A protein that binds RNA poses a chemical problem for a binder: its surface mixes flexible, positively charged side chains with small nonpolar patches, and any charge that loses its water needs a new partner. The target here is such a protein, the protein component of ribonuclease P, and the binder is a nanobody. All structures and outcomes below are computed predictions, and none has been checked by experiment.

Target sequence: MIRETRLRRREDFQRVLSAGRSKSDSLLILKTAPGSTESSRIGIVTSKKLGCAVVRNRVRRRLREILRKAEIKNSIDAVFIARSSAASVPFAELEASACNLMKRVGLVSS

Starting nanobody: QVQLQESGGGSVQAGGSLKLSCAASGRTFDDYSIGWFRQAPGQDREFVATILIDGLDYYADSVKGRFTISRDNAKNTGYLQMNSLKPEDTAVYYCAAGVPGLSTKEEKYDYWGQGTQVTVSS

The predicted pose of the binder on its target:
């Protein structure tokens, strides 16, 4: 795998979220679109509904850890949206959700 | 189930402004996206704007720069500020709520208001 990077620009979030291919469950929503770079770029949306800044940053760190262990395909832009329940589950449950969604949307190999 | 009610419609001269509101009842918006669509007589319903719970928004090209969507999650209300109104903005405006995202497609929105009329005279 070529190392994934972070999706950063507002315009890129808008593009992926408005037109992207989507899979979801009770914890997460994952949307993907064709990327413009060889490295895949992955963004994470959190909101105050998850909790305070410490809680939001923990969810973000957990998702980044999961992404680091995954074999992410090249040239895909993706956005995770963390649903409010994502803050209150064990890491293993969040990992199972994220991995399942990544497989179903085609971000990783089955 | 969430029930949506639009308000703030009315008649205005071209170049004027209106602010629409969308109140949710029965339950809150939660993490749902809030969208605005409109339907002019004899036309299909068209996408206007949508907003994610964190405030990220997205607009149809025809309204970009003139309309601003916002939400107040504490008040369980969405808003559409419409500036520089044109006669072609005349339509019934519908508030909608759906799965988190910035989708422009009606079928991604599960809950709909009854609509509020906006009329822009030249």
């Amino acid at each position: 795998m070529i190392r994934e990077t972070r999706l950063r620009r507002r315009e890129d979030f808008q593009r992926v979220l408005s037109a992207g291919r989507s899979k979801s469950d009770s914890l997460l929503i994952l949307k993907t679109a064709p990327g413009s770079t060889e490295s895949s770029r992955i963004g994470i949306v959190t909101s105050k509904k998850l909790g305070c800044a410490v809680v939001r940053n923990r969810v973000r760190r957990r998702l980044r850890e999961i992404l680091r262990k995954a074999e992410i395909k090249n040239s895909i832009d993706a956005v995770f949206i963390a649903r409010s329940s994502a803050a209150s589950v064990p890491f293993a449950e969040l990992e199972a959700s994220a991995c399942n969604l990544m497989k179903r949307v085609g971000l990783v190999s089955s | 189930q969430v029930q949506l009610q639009e308000s703030g419609g009315g008649s205005v001269q071209a170049g004027g402004s209106l602010k629409l509101s969308c109140a949710a009842s029965g339950r809150t918006f939660d993490d749902y996206s809030i969208g605005w669509f409109r339907q002019a007589p004899g036309q299909d319903r068209e996408f206007v704007a949508t907003i994610l719970i964190d405030g990220l928004d997205y607009y149809a090209d025809s309204v970009k720069g003139r309309f601003t969507i916002s939400r107040d999650n504490a008040k369980n209300t969405g808003y559409l500020q419409m500036n520089s109104l044109k006669p072609e903005d005349t339509a019934v405006y519908y508030c909608a709520a759906g799965v988190p995202g910035l989708s422009t497609k009606e079928e991604k929105y599960d809950y709909w208001g009854q609509g509020t009329q906006v009329t822009v005279s030249s």

Residues are numbered sequentially along each chain, not by an antibody scheme. In the starting model, Asp31 in the binder's CDR1 loop forms a salt bridge with target Arg83. CDR2 reaches from the target helix carrying Arg10, Gln14 and Ser18 across to Val45, Ser47 and Lys49. In CDR3, Pro100 rests on target Ile29 and Ile81, while Leu102 lies against the helix. Each mutant is made from the running best and compared with it, beginning with this design.

What does S103W do in CDR3? It is predicted to bind far worse. Binder Ser103 only grazes target Leu17 and Ser18, and with tryptophan there the nanobody cannot be placed reliably on the target. The large ring may not fit beside the helix.

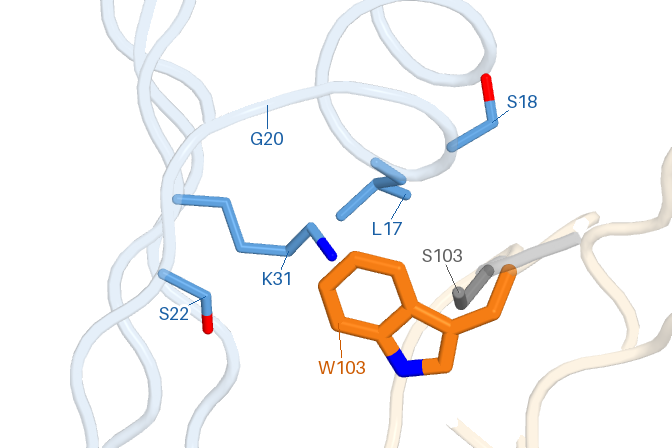
S103W beside target Leu17, Ser18 and Lys31, with the old side chain in gray, the new one in orange and target residues in blue. The close-ups each come from a single predicted structure, whose polar contacts are dashed; the description keeps to bonds found in a majority of the models.

How does Y58D, in CDR2, fare? It underperforms badly in silico. Binder Tyr58 lies against target Gln14 and Ser18, whereas the mutant has no dependable docked structure. A short, charged aspartate probably cannot replace the surface that the ring offers these neutral residues.

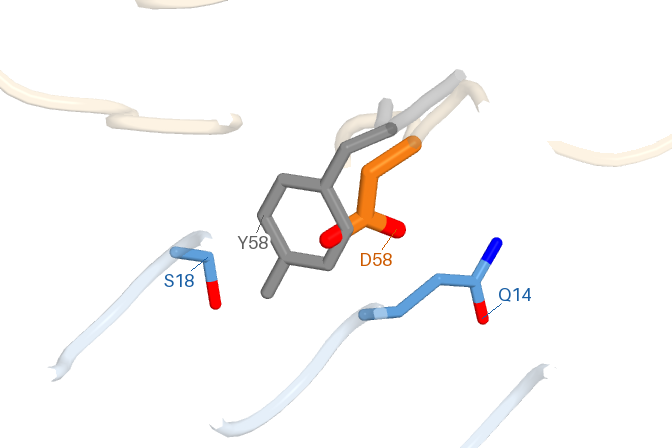
Y58D with target Gln14 and Ser18.

What happens with Y58W+V99A+G101F, spanning CDR2 and CDR3? The combination is expected to hurt greatly. Besides replacing Tyr58, it alters the binder's light contacts from Val99 to target Ile29 and from Gly101 to target Leu17 and Ile81. No trustworthy complex emerges. Crowding by the larger rings is plausible, but no single substitution can be blamed.

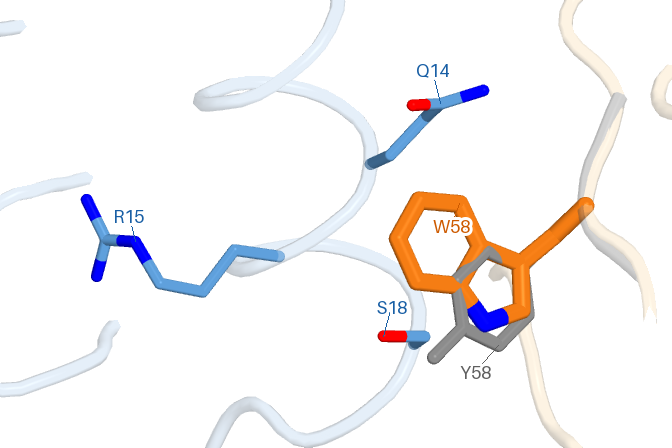
Y58W laid onto the earlier design's pose, near target Gln14, Arg15 and Ser18.

Does D31W+D54Y+P100L, with a substitution in each loop, help or hurt? This mutant is predicted to bind much worse. It removes the acid paired with target Arg83, the aspartate against Val45 and the proline on Ile29 and Ile81. Its position on the target is uncertain, so lost charge, added bulk and altered loop shape all remain possible causes.

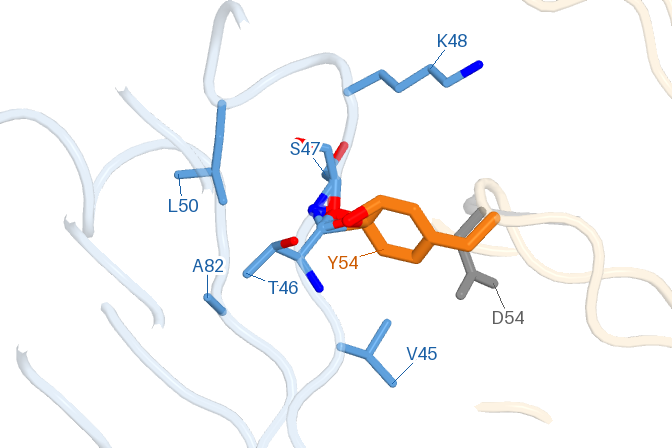
D54Y near target Val45, Thr46 and Ser47.

What is the effect of S103D in CDR3? It is predicted to bind better and becomes the running best. Where serine merely brushed target Leu17 and Ser18, binder Asp103 forms a salt bridge with target Lys31, and binder Val99 also settles against target Ile29. A small acid probably suits this spot because it meets a nearby positive charge without the bulk of tryptophan. Asp103 is carried forward.

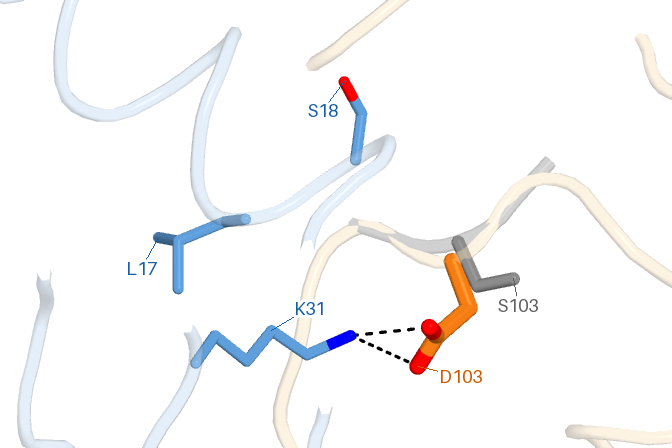
S103D with target Leu17, Ser18 and Lys31.

How does D30N+L52E+D57G, in CDR1 and CDR2, compare? It is predicted to be very harmful. In the running best, binder Asp57 pairs with target Arg10 and has a backbone hydrogen bond to Gln14. Binder Asp30 grazes target Lys49, and binder Leu52 sits loosely by target Leu17, Val45 and Ile81. The mutant finds no reliable placement, perhaps because it gives up a charge pair while putting an acid by nonpolar side chains.

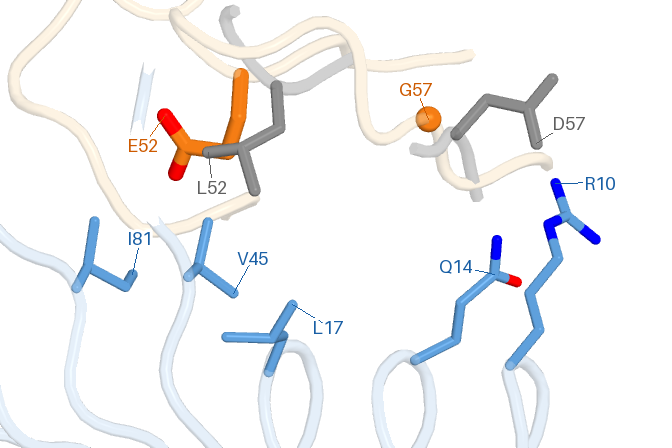
L52E and D57G among target Arg10, Gln14, Leu17, Val45 and Ile81.

What does Y58N do in CDR2? It underperforms in silico. Asparagine keeps only a faint contact with target Ser18, where tyrosine covered both Gln14 and Ser18, and a new contact between binder Asp54 and target Ser47 does not make up for it. The setback is milder than with aspartate, though on a different background, and both suggest that the tyrosine's packing matters.

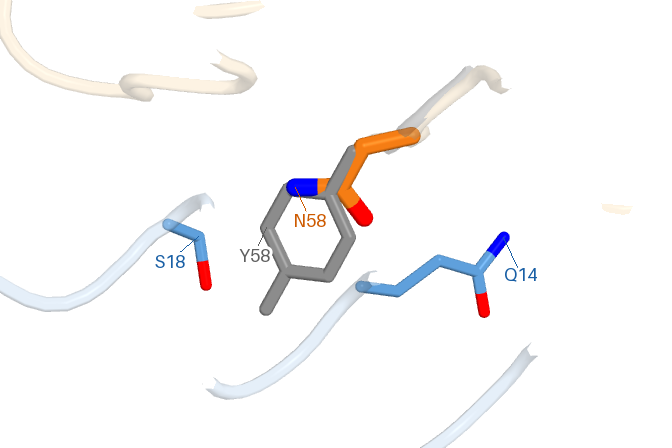
Y58N beside target Gln14 and Ser18.

And D30Q, in CDR1? It is expected to hurt severely. Glutamine lies more closely against target Lys49 than aspartate did, but binder Ile53 loses its contact with that lysine, and binder Asp31 loses its salt bridge to target Arg83. Removing a negative charge near these basic residues may cost more than the closer contact returns.

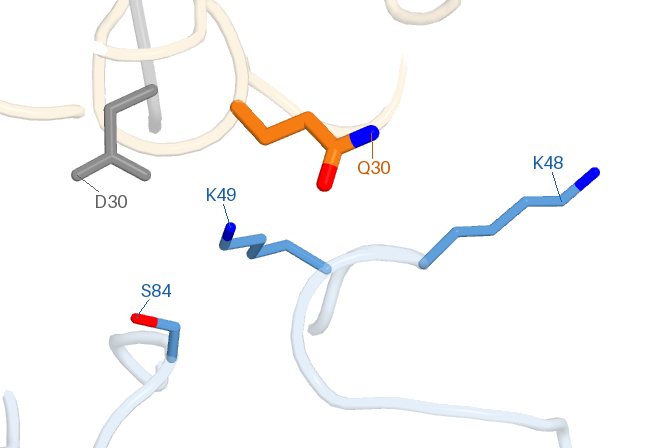
D30Q near target Lys48, Lys49 and Ser84.

How does L52F+Y58I+T104G, in CDR2 and CDR3, perform? It underperforms by a wide margin in silico. Binder Leu52 touches its nonpolar neighbors only lightly and Thr104 just reaches target Ser18, so Tyr58 has the most substantial contacts of the three. Losing that ring is a plausible cause, given the earlier single substitutions there. Without a dependable model of the complex, however, the parts played by phenylalanine and glycine stay unknown.

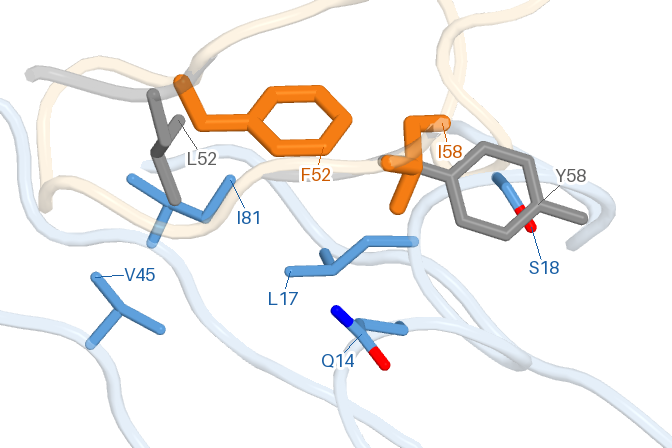
Y58I and L52F laid onto the earlier design's pose, among target Gln14, Leu17, Ser18, Val45 and Ile81.

What comes of D31E+V99I+T104V, in CDR1 and CDR3? Predicted binding is far worse. Binder Glu31 lies against target Lys49 and hydrogen-bonds to Ser84 instead of pairing with Arg83. Ile99 keeps the contact with target Ile29, and Val104, like threonine, only skims target Ser18. Elsewhere, binder Ile53 leaves target Lys49, and binder Leu102 loses its main-chain hydrogen bond to target Leu17. Even modest substitutions appear able to shift contacts across the interface.

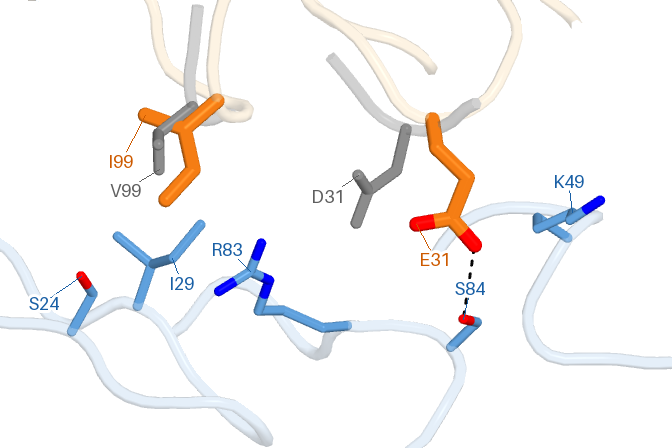
D31E and V99I with target Ile29, Lys49, Arg83 and Ser84.

What follows from Y32W in CDR1? The substitution is predicted to be highly harmful. Binder Tyr32 brushes target Arg83, whereas tryptophan makes no lasting contact with the target. Binder Asp30 moves against target Lys49, but the salt bridge from binder Asp31 to target Arg83 disappears, as does the main-chain bond from binder Leu102 to target Leu17. The larger ring may act indirectly, by changing how the loops sit.

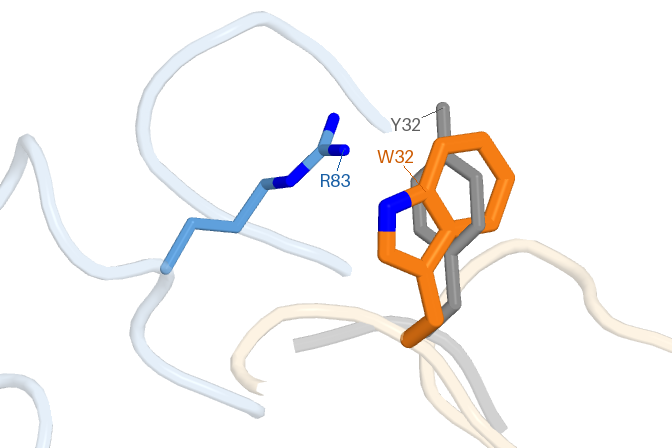
Y32W beside target Arg83.

Does Y32L+G55L+D103E, which reaches into every loop, help or hurt? It is expected to hurt a great deal. Binder Glu103 keeps the salt bridge with target Lys31, and Leu55 gains a backbone hydrogen bond to target Arg10, which glycine only grazed. Leu32, however, has no stable partner on the target. The binder also loses the contacts of Asp31 with target Arg83, Ile53 with target Lys49 and Leu56 with target Gln14. Those losses may outweigh the gain, and glutamate at position 103 cannot be judged separately.

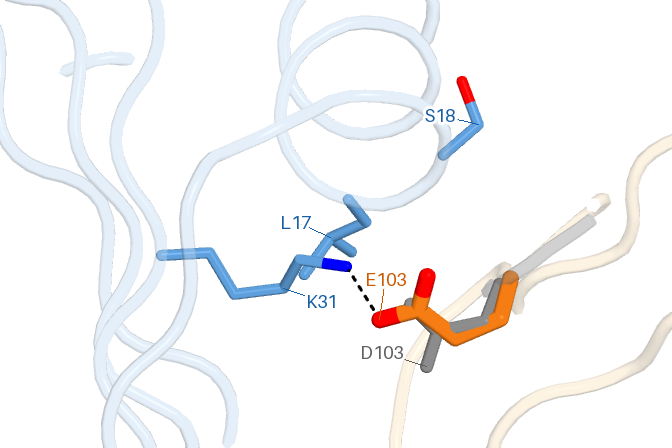
D103E with target Leu17, Ser18 and Lys31.

What about Y32R+L52Y+L56K, in CDR1 and CDR2? The mutant is predicted to bind far worse, and no convincing docked arrangement appears. In the running best, binder Leu56 rests on target Arg10 and Gln14, while binder Tyr32 lies near target Arg83. Both positions now bring a positive charge toward an arginine, so repulsion is a reasonable guess. The effect of tyrosine at the loosely packed position 52 cannot be separated from theirs.

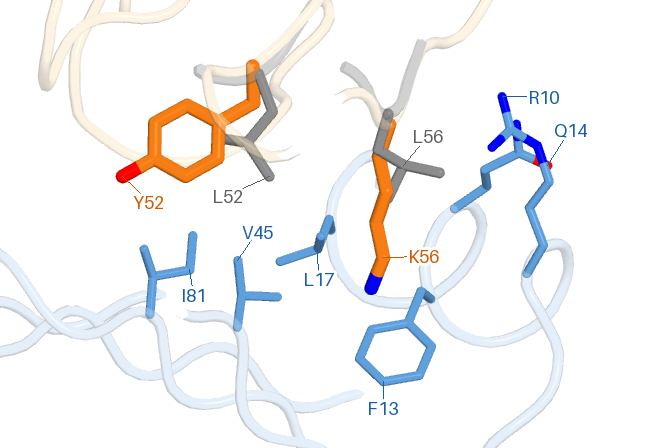
L56K and L52Y laid onto the earlier design's pose, near target Arg10, Gln14, Leu17, Val45 and Ile81.

How does D57E+L102Y+D103W, in CDR2 and CDR3, turn out? It underperforms heavily in silico, leaving the geometry of the complex unresolved. The substitutions lengthen the acid paired with target Arg10, enlarge the leucine lying on target Gln14, Leu17 and Ser18, and remove the acid paired with target Lys31. Tryptophan at binder position 103 is one likely contributor, since it is also predicted to be harmful alone in the starting design.

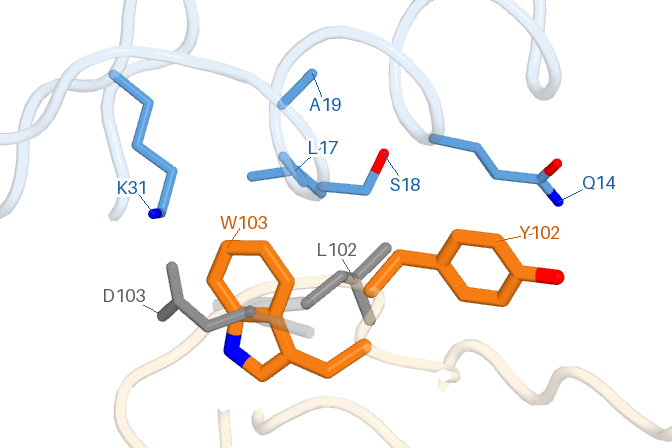
L102Y and D103W near target Gln14, Leu17, Ser18 and Lys31.

What does L102T do in CDR3? A large loss of binding is predicted. Binder Leu102 spans target Gln14, Leu17 and Ser18 and shares a main-chain hydrogen bond with Leu17, while the threonine mutant cannot be docked with any certainty. Threonine is shorter, more polar and branched next to the backbone, so it probably covers this face of the helix poorly.

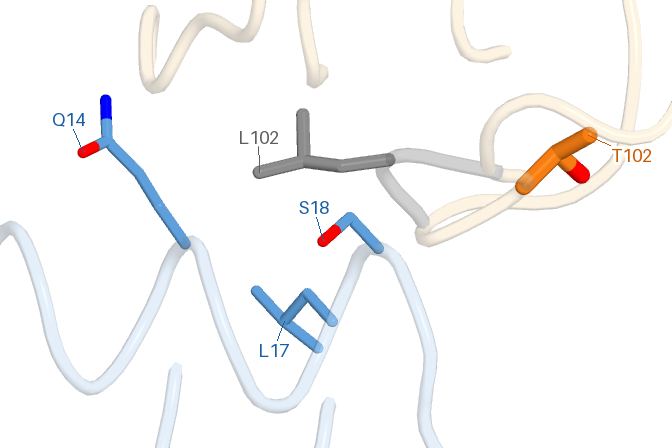
L102T laid onto the earlier design's pose, beside target Gln14, Leu17 and Ser18.

And L102F, at the same position? It is expected to hurt badly. Phenylalanine keeps the side chain nonpolar, yet leucine's seat on the target helix gives way to an uncertain placement. Taken with the threonine and tyrosine mutants, this suggests that the spot needs leucine's size and shape as well as its hydrophobicity.

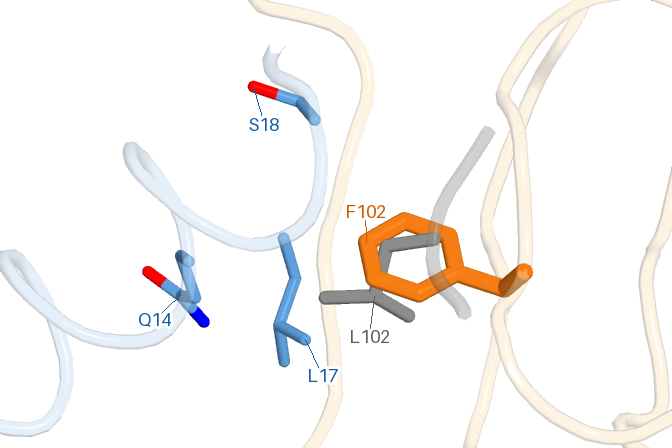
L102F with target Gln14, Leu17 and Ser18.

What happens with Y32H+L52Y+D54P, in CDR1 and CDR2? It outperforms the running best in silico and replaces it. Binder Tyr52 lies against target Val45, Ser47 and Ile81, where leucine made only light contacts. Neither His32 nor Pro54 holds a consistent target contact; their predecessors grazed target Arg83, and target Val45 and Thr46, respectively. Binder Leu56 shifts from target Arg10 onto Leu17 and Val45, and binder Asp30 replaces Ile53 against target Lys49. Fuller coverage of the nonpolar patch may explain the gain, perhaps aided by proline stiffening the loop, but no substitution is isolated. The salt bridge from binder Asp31 to target Arg83 is lost here too, so its loss need not be decisive.

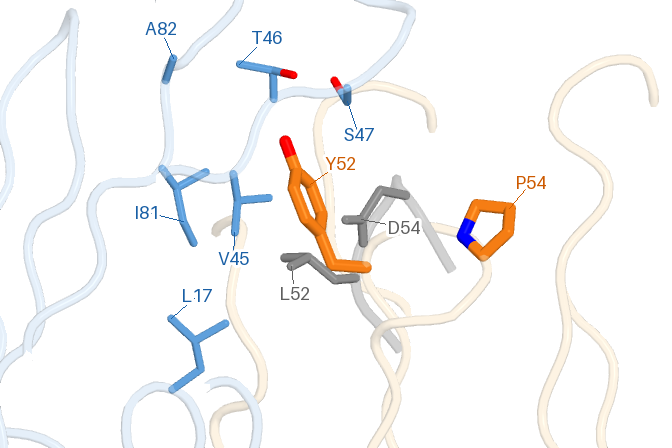
L52Y and D54P among target Leu17, Val45, Thr46, Ser47 and Ile81.

The best design overall is Y32H+L52Y+D54P+S103D. It is predicted to bind better than the starting nanobody, and its interface is modelled with confidence.

Final nanobody: QVQLQESGGGSVQAGGSLKLSCAASGRTFDDHSIGWFRQAPGQDREFVATIYIPGLDYYADSVKGRFTISRDNAKNTGYLQMNSLKPEDTAVYYCAAGVPGLDTKEEKYDYWGQGTQVTVSS

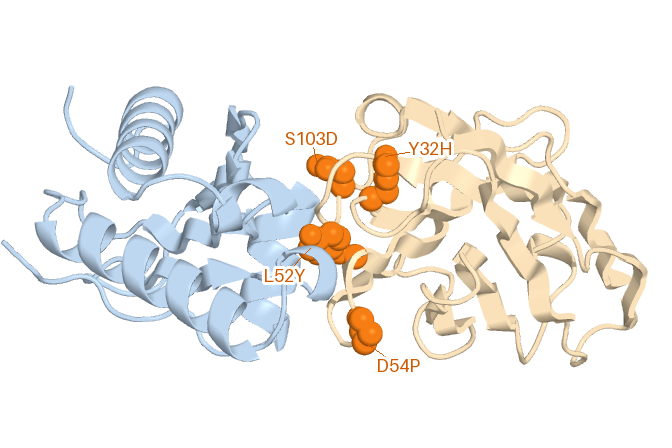
The whole final complex, with the target in pale blue, the binder in pale orange and the side chains of Y32H+L52Y+D54P+S103D as orange spheres.

What does this target want from a binder? The predictions favor close coverage of its nonpolar patch, with small acids placed beside its lysines. In the final model, binder Tyr52, Leu56 and Pro100 together cover target Leu17, Ile29, Val45 and Ile81, and binder Ile53 rests on target Ser47. Binder Asp103 pairs with target Lys31, the one gain traced to a single substitution, and binder Asp30 pairs with target Lys49. Along the helix, the predictions favor keeping binder Tyr58 and Leu102, since every mutant that replaces either does worse, while binder Asp57 supplies a backbone hydrogen bond to target Gln14.

The predictions disfavor short polar side chains at binder position 58, threonine or an aromatic ring at 102, tryptophan at 32 or 103, and glutamine in place of the acid at 30. With less certainty, because the evidence comes from combined substitutions, they also argue against an acid at position 52, facing the nonpolar patch, and positive charges at 32 and 56, near the target's arginines.